A binder for this site has to cover hydrophobic side chains while satisfying the carboxylates and backbone groups right beside them. The target is a plasmid stabilization protein from Elstera cyanobacteriorum, and the site combines a strand bearing leucine and isoleucine with helices that mix acidic and aliphatic residues.

Target sequence: MGLAHRLLIRPVAETDLATLGDYLAARYGETVALGALSKIEHVAALITETPQLGRSLDEILQGIRCFPCGPSLIFYQVTDTAVDIVRVLDARRDWIKLLLSAL

Starting nanobody (VHH): QVQLQESGGGLVQAGGSLRLSCTTSGLDLSRYTMSWFRQAPGEEREFVGAIRWSSGSTDYADSVKGRFTISRDNAKNTFYLQMNSLKTEDTAVYYCAATVFYSARGPNMYSYWGQGTQVTVSS

A model of the two together, with the target as the first chain:
């Protein structure tokens, strides 16, 4: 349970989170930014505990799963030991293009 | 490569004090929350406390509030756990860890870990 899967975050996904936080803080203030990032943290914990929760996107990119969090989509892969967050993208953007270009 | 290295562990009598250090390399610490965890034999890793590097904001487990203090030294990429009024139940291996998240207390939410340093509190 606690050590069944570890959460890993790819560098590009870390940048996605930082960019989202910076954008929200500049536009709506620090409290809104922290709230949004906190919701993503909660969803990441759910995914880590139950990796199969997200929808499979094998038709787009083999092995990728997707789970929504408010206006964002969390894209991840699952290994025997880890949940690896690949990207965190706004659902209203052309995220298929962005997801494929990151890879 | 990211490296986290704990130091300062040892043997101390109950009621005493000890300071642990965690030196880091390979991270832009302004993007991370740095935390201390501890693990006693036969138990799971337990959250002790955290500091958000950019703000200096701290968070502590209830079992250590008022006794333990976390601080940071930006120039040395090092953060500390000052442990006062130690009790025998504080005996554990202490680990430092890093996450991009602000409020994570579960060890599975932490991507980077040190190898641990032993703290033993004798009665």
């Amino acid at each position: 349970m606690g050590l069944a899967h570890r959460l890993l975050i790819r560098p590009v996904a870390e940048t996605d989170l930082a960019t989202l936080g910076d954008y929200l803080a500049a536009r709506y203030g620090e409290t809104v930014a922290l709230g949004a990032l906190s919701k993503i943290e909660h969803v990441a914990a759910l995914i880590t505990e139950t990796p199969q929760l997200g929808r499979s996107l094998d038709e787009i990119l083999q092995g990728i799963r997707c789970f929504p969090c408010g206006p964002s989509l969390i894209f991840y892969q699952v290994t025997d030991t880890a949940v690896d967050i690949v990207r965190v993208l706004d659902a209203r953007r052309d995220w298929i293009k962005l997801l494929l270009s990151a890879l | 490569q990211v490296q986290l290295q704990e130091s300062g562990g040892g043997l101390v009598q109950a009621g005493g004090s000890l300071r642990l250090s965690c030196t880091t390399s390979g991270l832009d610490l302004s993007r991370y929350t740095m935390s201390w965890f501890r693990q006693a034999p036969g138990e799971e890793r337990e959250f002790v406390g955290a500091i958000r590097w950019s703000s200096g904001s701290t968070d502590y487990a209830d079992s250590v509030k008022g006794r333990f203090t976390i601080s940071r030294d930006n120039a040395k990429n090092t953060f500390y756990l000052q442990m006062n009024s130690l009790k025998t139940e504080d005996t554990a291996v202490y680990y430092c860890a890093a996450t991009v998240f602000y409020s994570a207390r579960g060890p599975n939410m932490y991507s980077y870990w040190g190898q641990g340093t032993q703290v033993t509190v004798s009665s």

All structures and outcomes here were computed, not measured, with each effect judged by comparing predicted interfaces. Numbering runs sequentially along each chain and follows no antibody scheme.

The starting design, the first incumbent, engaged mainly through CDR3. Its Phe101 and Met109 lay between the target's strand and a neighbouring helix, its Asn108 and Ser111 hydrogen-bonded to that strand, and its backbone at Ser103 and Ala104 bonded to target Glu41. From CDR1, Tyr32 reached target Glu14.

## Mutant 1: F101K and Y110Q

Together, the CDR3 substitutions F101K and Y110Q gave a far poorer predicted binder. Phe101 had rested against target Leu7, Ile9, Glu41 and Ala44, whereas Tyr110 only grazed target Arg6 and Leu7. The mutant could not be placed reliably. A charge in that largely hydrophobic patch was a plausible cause, though the pair's effects could not be separated.

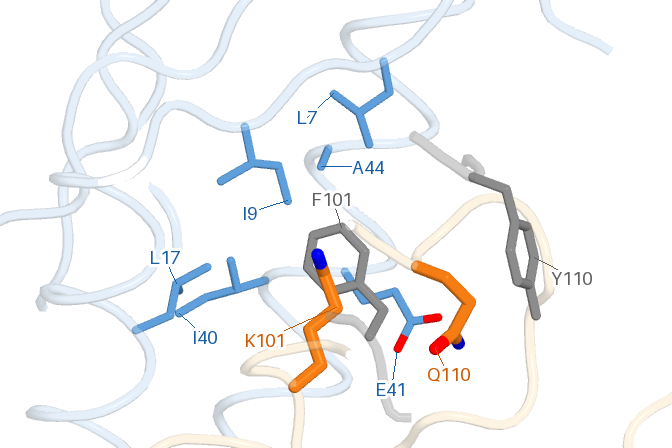
The F101K, Y110Q mutant near target Leu7, Ile9, Glu41 and Ala44, with the old side chain in gray, the new in orange and target residues in blue. Throughout, dashed lines are the polar contacts of just the one model drawn; only those that persist from model to model count as bonds in the text.

## Mutant 2: F101G

F101G alone was expected to make a much weaker binder. No dependable pose emerged, but glycine has no side chain to replace the ring against target Leu7, Ile9 and Ala44. It probably left that surface uncovered and may also have loosened CDR3.

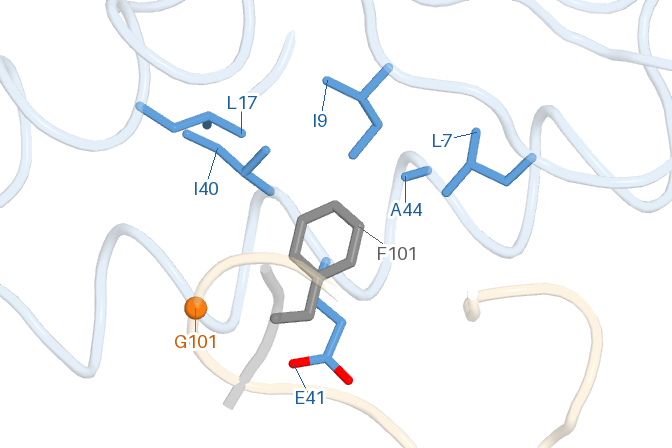
F101G laid onto the incumbent's pose, beside target Leu7, Ile9, Glu41 and Ala44.

## Mutant 3: F101L

With F101L, the nanobody was a poorer predicted binder, and its placement was uncertain. Leucine is hydrophobic but smaller than phenylalanine and branched, so spanning the gap from target Leu7 to Ala44 seemed to depend on shape as well as greasiness.

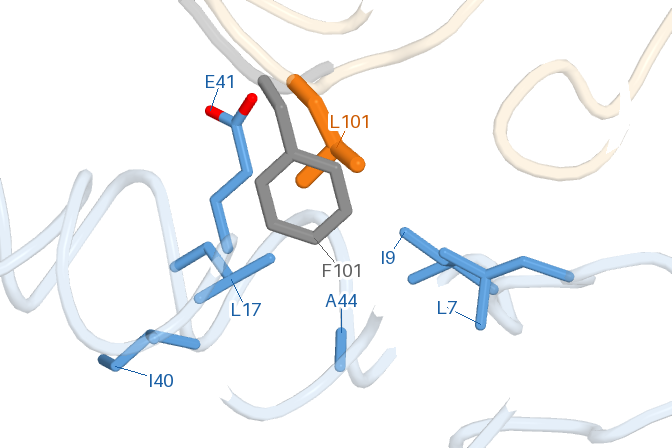
F101L among target Leu7, Ile9, Ile40, Glu41 and Ala44.

## Mutant 4: F101Y

F101Y produced a far poorer predicted binder, with no trustworthy binding geometry. Tyrosine only adds a hydroxyl to the ring's tip. Among the target's aliphatic side chains, that group may have found neither room nor a partner to repay the loss of its water.

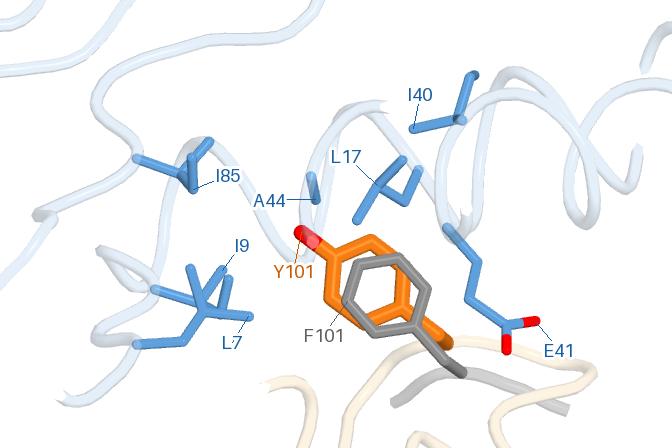
F101Y with target Leu7, Ile9, Leu17, Ile40 and Ile85.

## Mutant 5: V100I and Y110G

Combining V100I and Y110G in CDR3 was expected to yield a much weaker binder. Val100 had leaned on target Glu14, and Tyr110 had made only glancing contact. Without a reliable pose, the cause remained open: isoleucine could have crowded the interface, or glycine could have removed support for the loop.

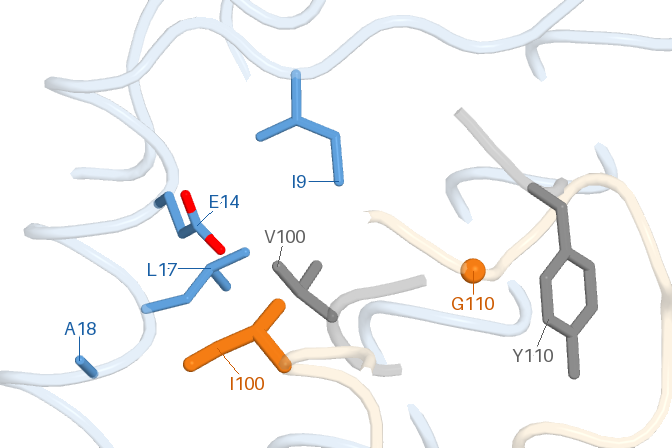
The V100I, Y110G mutant near target Ile9, Glu14, Leu17 and Ala18.

## Mutant 6: S111R

S111R made a poorer predicted binder. Ser111 in CDR3 had hydrogen-bonded to the backbone of target Leu7 and, through its own backbone, to target Arg6. The mutant's contacts could not be established, but a long cation may have been unwelcome so near the target's arginine.

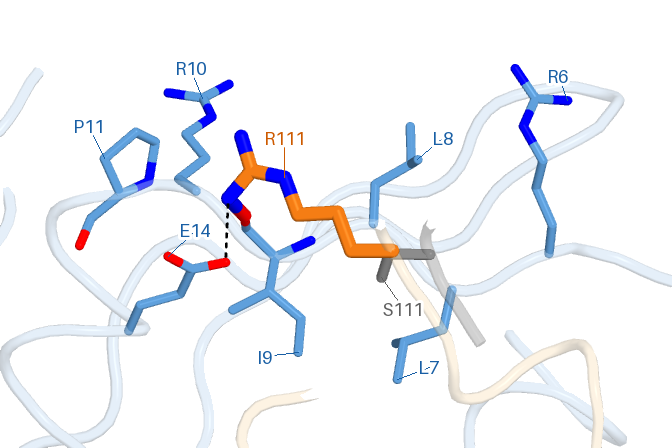
S111R alongside target Arg6, Leu7, Leu8, Ile9 and Arg10.

## Mutant 7: S111R and Y112K

Pairing S111R with Y112K gave a far poorer predicted binder that lacked a convincing pose. Tyr112 in CDR3 had only brushed target Arg6 and Glu14, yet the setback exceeded that of S111R alone. Losing the ring or adding another positive charge probably compounded the problem. The starting design remained the incumbent.

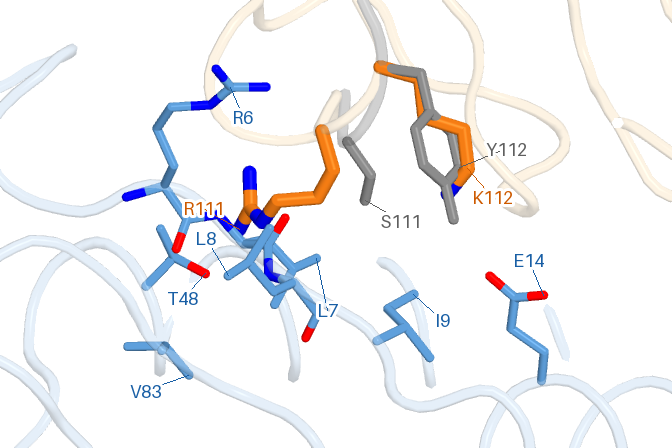
The S111R, Y112K mutant laid onto the incumbent's pose, near target Arg6, Leu7, Ile9 and Glu14.

## Mutant 8: Y32K and S111M

The mutant carrying Y32K and S111M was a better predicted binder and became the incumbent. In CDR1, Lys32 formed a salt bridge with target Glu14 where tyrosine had offered a hydrogen bond. Met111 exchanged serine's hydrogen bonds for hydrophobic contact with target Leu7 and Ile9.

Elsewhere, binder Arg31 gained a salt bridge to target Asp22, and binder Tyr112 a hydrogen bond to target Glu14. Both substitutions made chemical sense, but neither was tested alone, so the gain belonged to the pair.

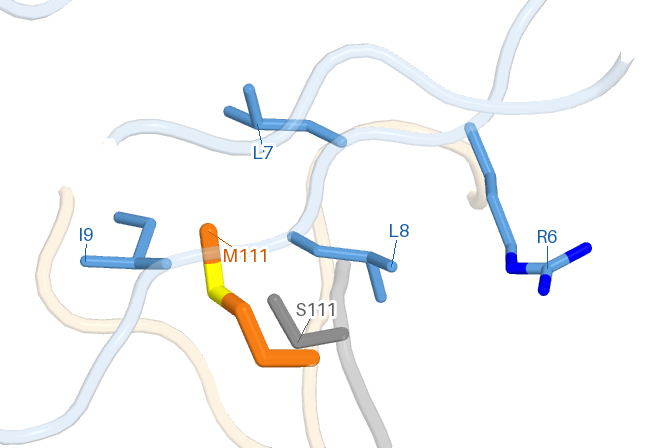
S111M next to target Arg6, Leu7, Leu8 and Ile9.

## Mutant 9: F101Y

On the new incumbent, F101Y was expected to give a much weaker binder. Phe101 had been nestled among target Leu7, Ile9, Ile40, Glu41 and Ala44, while the tyrosine version could not be positioned with confidence. The improved contacts elsewhere apparently did not offset the cost of the hydroxyl.

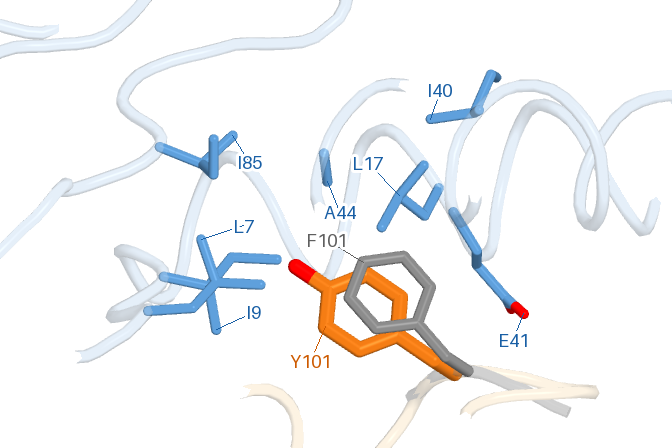
F101Y amid target Leu7, Ile9, Ile40, Glu41, Ala44 and Ile85.

## Mutant 10: M109L

M109L resulted in a poorer predicted binder. Leucine at this CDR3 position still touched target Ala44 and Ala45 but lost target Leu7, and a new contact between binder Met111 and target Leu8 did not compensate. Methionine's longer, unbranched chain seemed better able to reach both helix and strand.

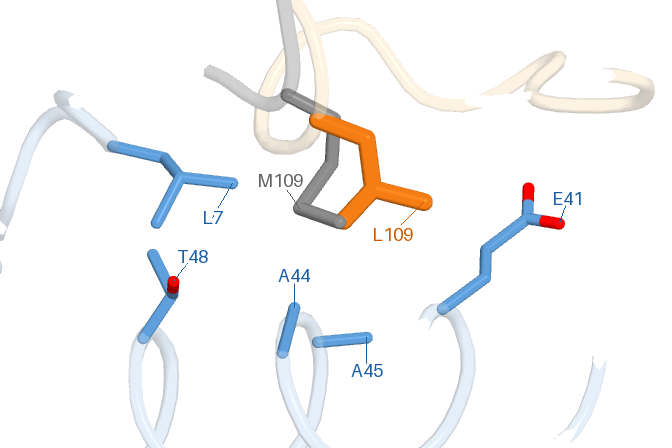
M109L with target Leu7, Ala44, Ala45 and Thr48.

## Mutant 11: Y112N

The Y112N mutant was expected to be a weaker binder. In the incumbent, Tyr112 both lay against target Glu14 and hydrogen-bonded to it, whereas asparagine kept no consistent contact with the target. Its amide can donate a hydrogen bond, but the side chain was probably too short to deliver one here.

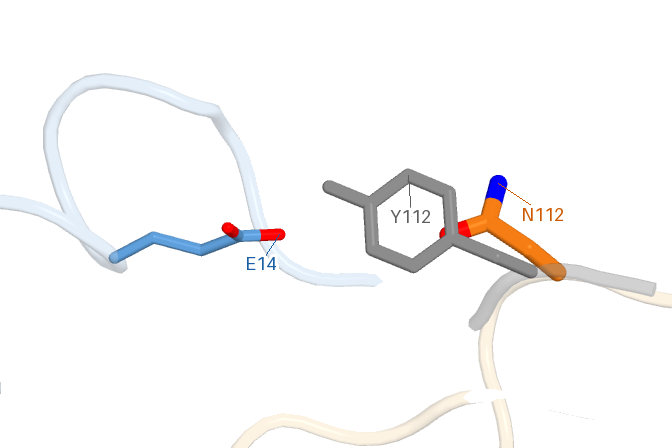
Y112N and target Glu14.

## Mutant 12: F101H

A far poorer predicted binder came from F101H, and no reliable pose was found. Histidine retains a flat ring, but a smaller and more polar one, which likely made it a bad match for target Leu7, Ile9 and Ile40 around the original phenyl group.

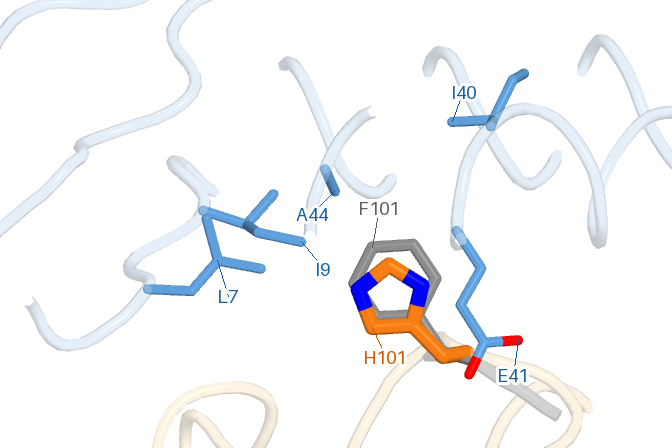
F101H laid onto the incumbent's pose, among target Leu7, Ile9, Ile40, Glu41 and Ala44.

## Mutant 13: F101M

F101M was expected to leave the nanobody a much weaker binder. Its position on the target was unresolved, so the explanation was tentative: methionine is nonpolar and adaptable, but lacks the broad, rigid face that phenylalanine had presented to target Leu7, Ile9 and Ile40.

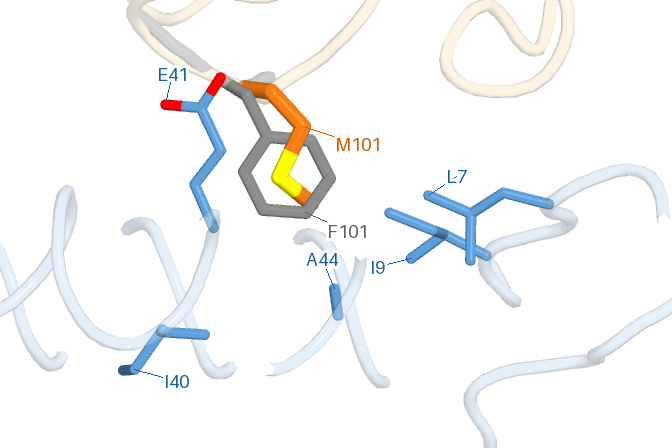
F101M beside target Leu7, Ile9, Ile40, Glu41 and Ala44.

## Mutant 14: S103Y

S103Y gave a better predicted binder and was carried forward. Ser103 in CDR3 had hydrogen-bonded to target Glu41 through both backbone and side chain. Tyrosine kept the backbone bond and lay against the glutamate instead of making the other. The added contact surface presumably outweighed the lost bond, since even glutamate has methylene groups for a ring to cover.

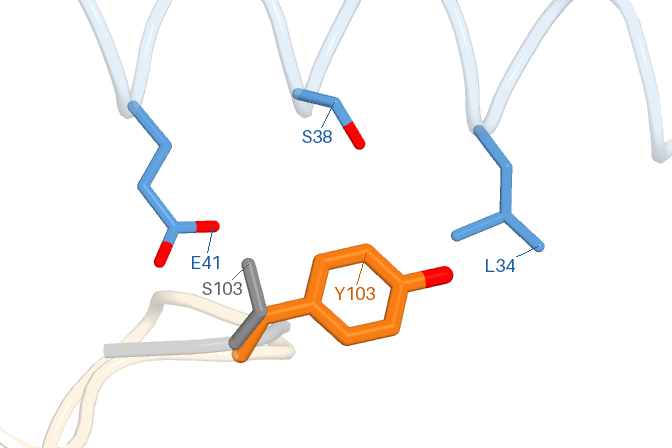
S103Y near target Leu34, Ser38 and Glu41.

## Mutant 15: W53N

With W53N in CDR2, the design was expected to be a stronger binder, and it replaced the incumbent. Neither tryptophan nor asparagine touched the target consistently, so direct contacts did not explain the result.

Binder Arg31, however, left target Ala18, settled against target Gly21 with a hydrogen bond to its backbone, and gained a salt bridge to target Glu30. Binder Tyr102 lost contact with target Leu37. Removing the bulky indole may have let CDR1 adopt a more favorable position.

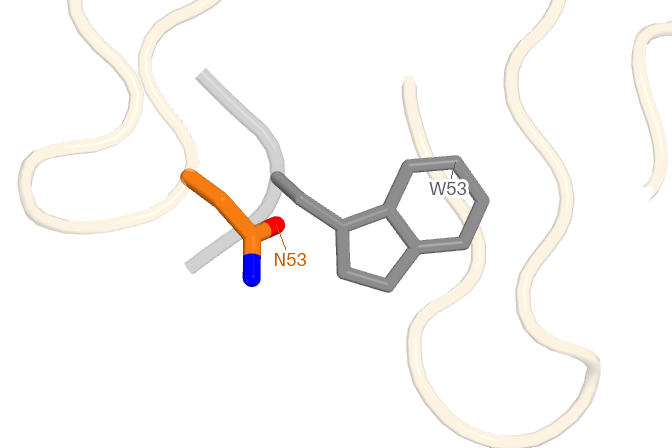
W53N, with no target residue near enough to be drawn.

## Mutant 16: F101L

In this background, F101L made a far poorer predicted binder. Phenylalanine had contacted target Leu7, Glu41 and Ala44, of which leucine retained only Glu41. Binder Met109 also lost target Ala44, suggesting that an underfilled position 101 disturbed the neighbouring hydrophobic contacts too.

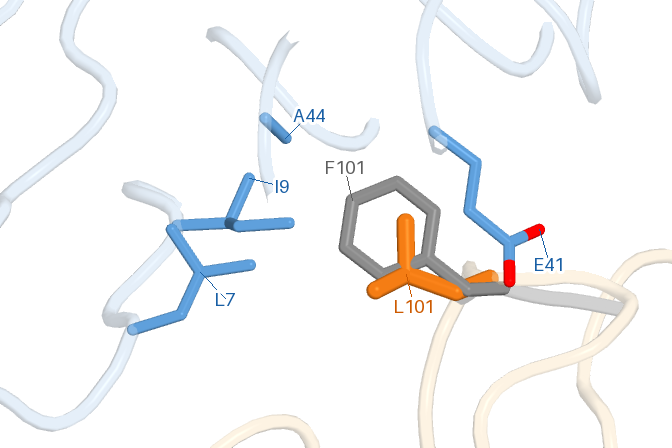
F101L with target Leu7, Ile9, Glu41 and Ala44.

## Mutant 17: M111Q

M111Q yielded a better predicted binder and was kept. Methionine had made nonpolar contact with target Leu7 and Ile9. Glutamine stayed against Ile9 and hydrogen-bonded to the Leu7 backbone, as the original serine had. It appeared to suit a strand that offers both greasy side chains and polar backbone groups.

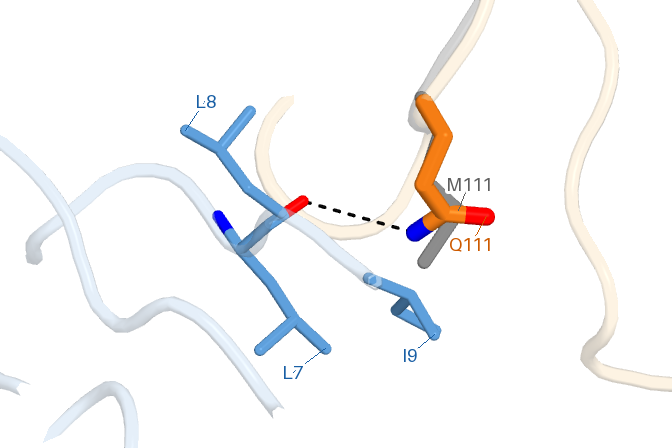
M111Q alongside target Leu7, Leu8 and Ile9.

## What the predictions favored

The best design overall carried Y32K, W53N, S103Y and S111Q, the last reached by way of methionine. It was a far better predicted binder than the starting nanobody, and its interface was modelled with confidence.

Final sequence: QVQLQESGGGLVQAGGSLRLSCTTSGLDLSRKTMSWFRQAPGEEREFVGAIRNSSGSTDYADSVKGRFTISRDNAKNTFYLQMNSLKTEDTAVYYCAATVFYYARGPNMYQYWGQGTQVTVSS

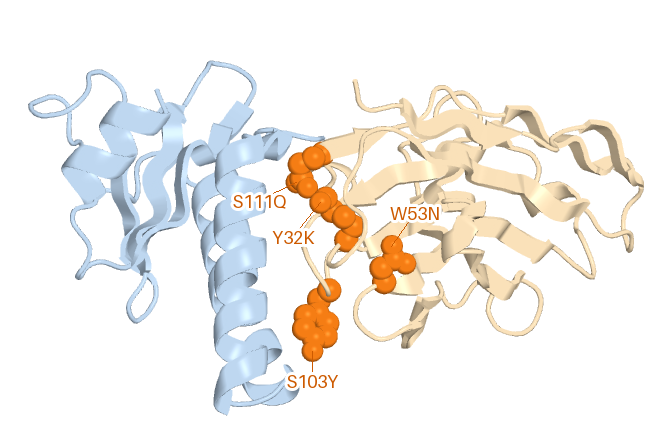
The whole final complex, with the target in pale blue, the binder in pale orange and side chains that differ from the start as orange spheres.

The predictions favored a hydrophobic centre made of binder Phe101 and Met109, together covering target Leu7, Ile9, Ala44 and Ala45. Position 101 appeared to need a plain phenyl ring, and position 109 a chain long enough to link helix and strand.

Around that centre, they favored side chains that combined surface contact with hydrogen bonding: binder Gln111 at the target's strand and binder Tyr112 at target Glu14. Binder Tyr103 covered target Ser38 and Glu41, while the binder's backbone from 102 to 104 bonded to that same glutamate and its Asn108 paired with the backbone of target Leu7. Positive charge sat well opposite the acids, with binder Arg31 meeting target Asp22 and Glu30 and binder Lys32 meeting target Glu14, although the lysine's own contribution was never isolated. At binder position 53, outside the direct interface, asparagine was preferred to tryptophan.

In the binder, the predictions argued against every tested replacement of Phe101, even tyrosine, against shortening the side chains at 109 or 112, and against arginine at 111. Binder Val100 and Tyr110 were changed only in double mutants, all poorer predicted binders, so keeping them was the cautious choice.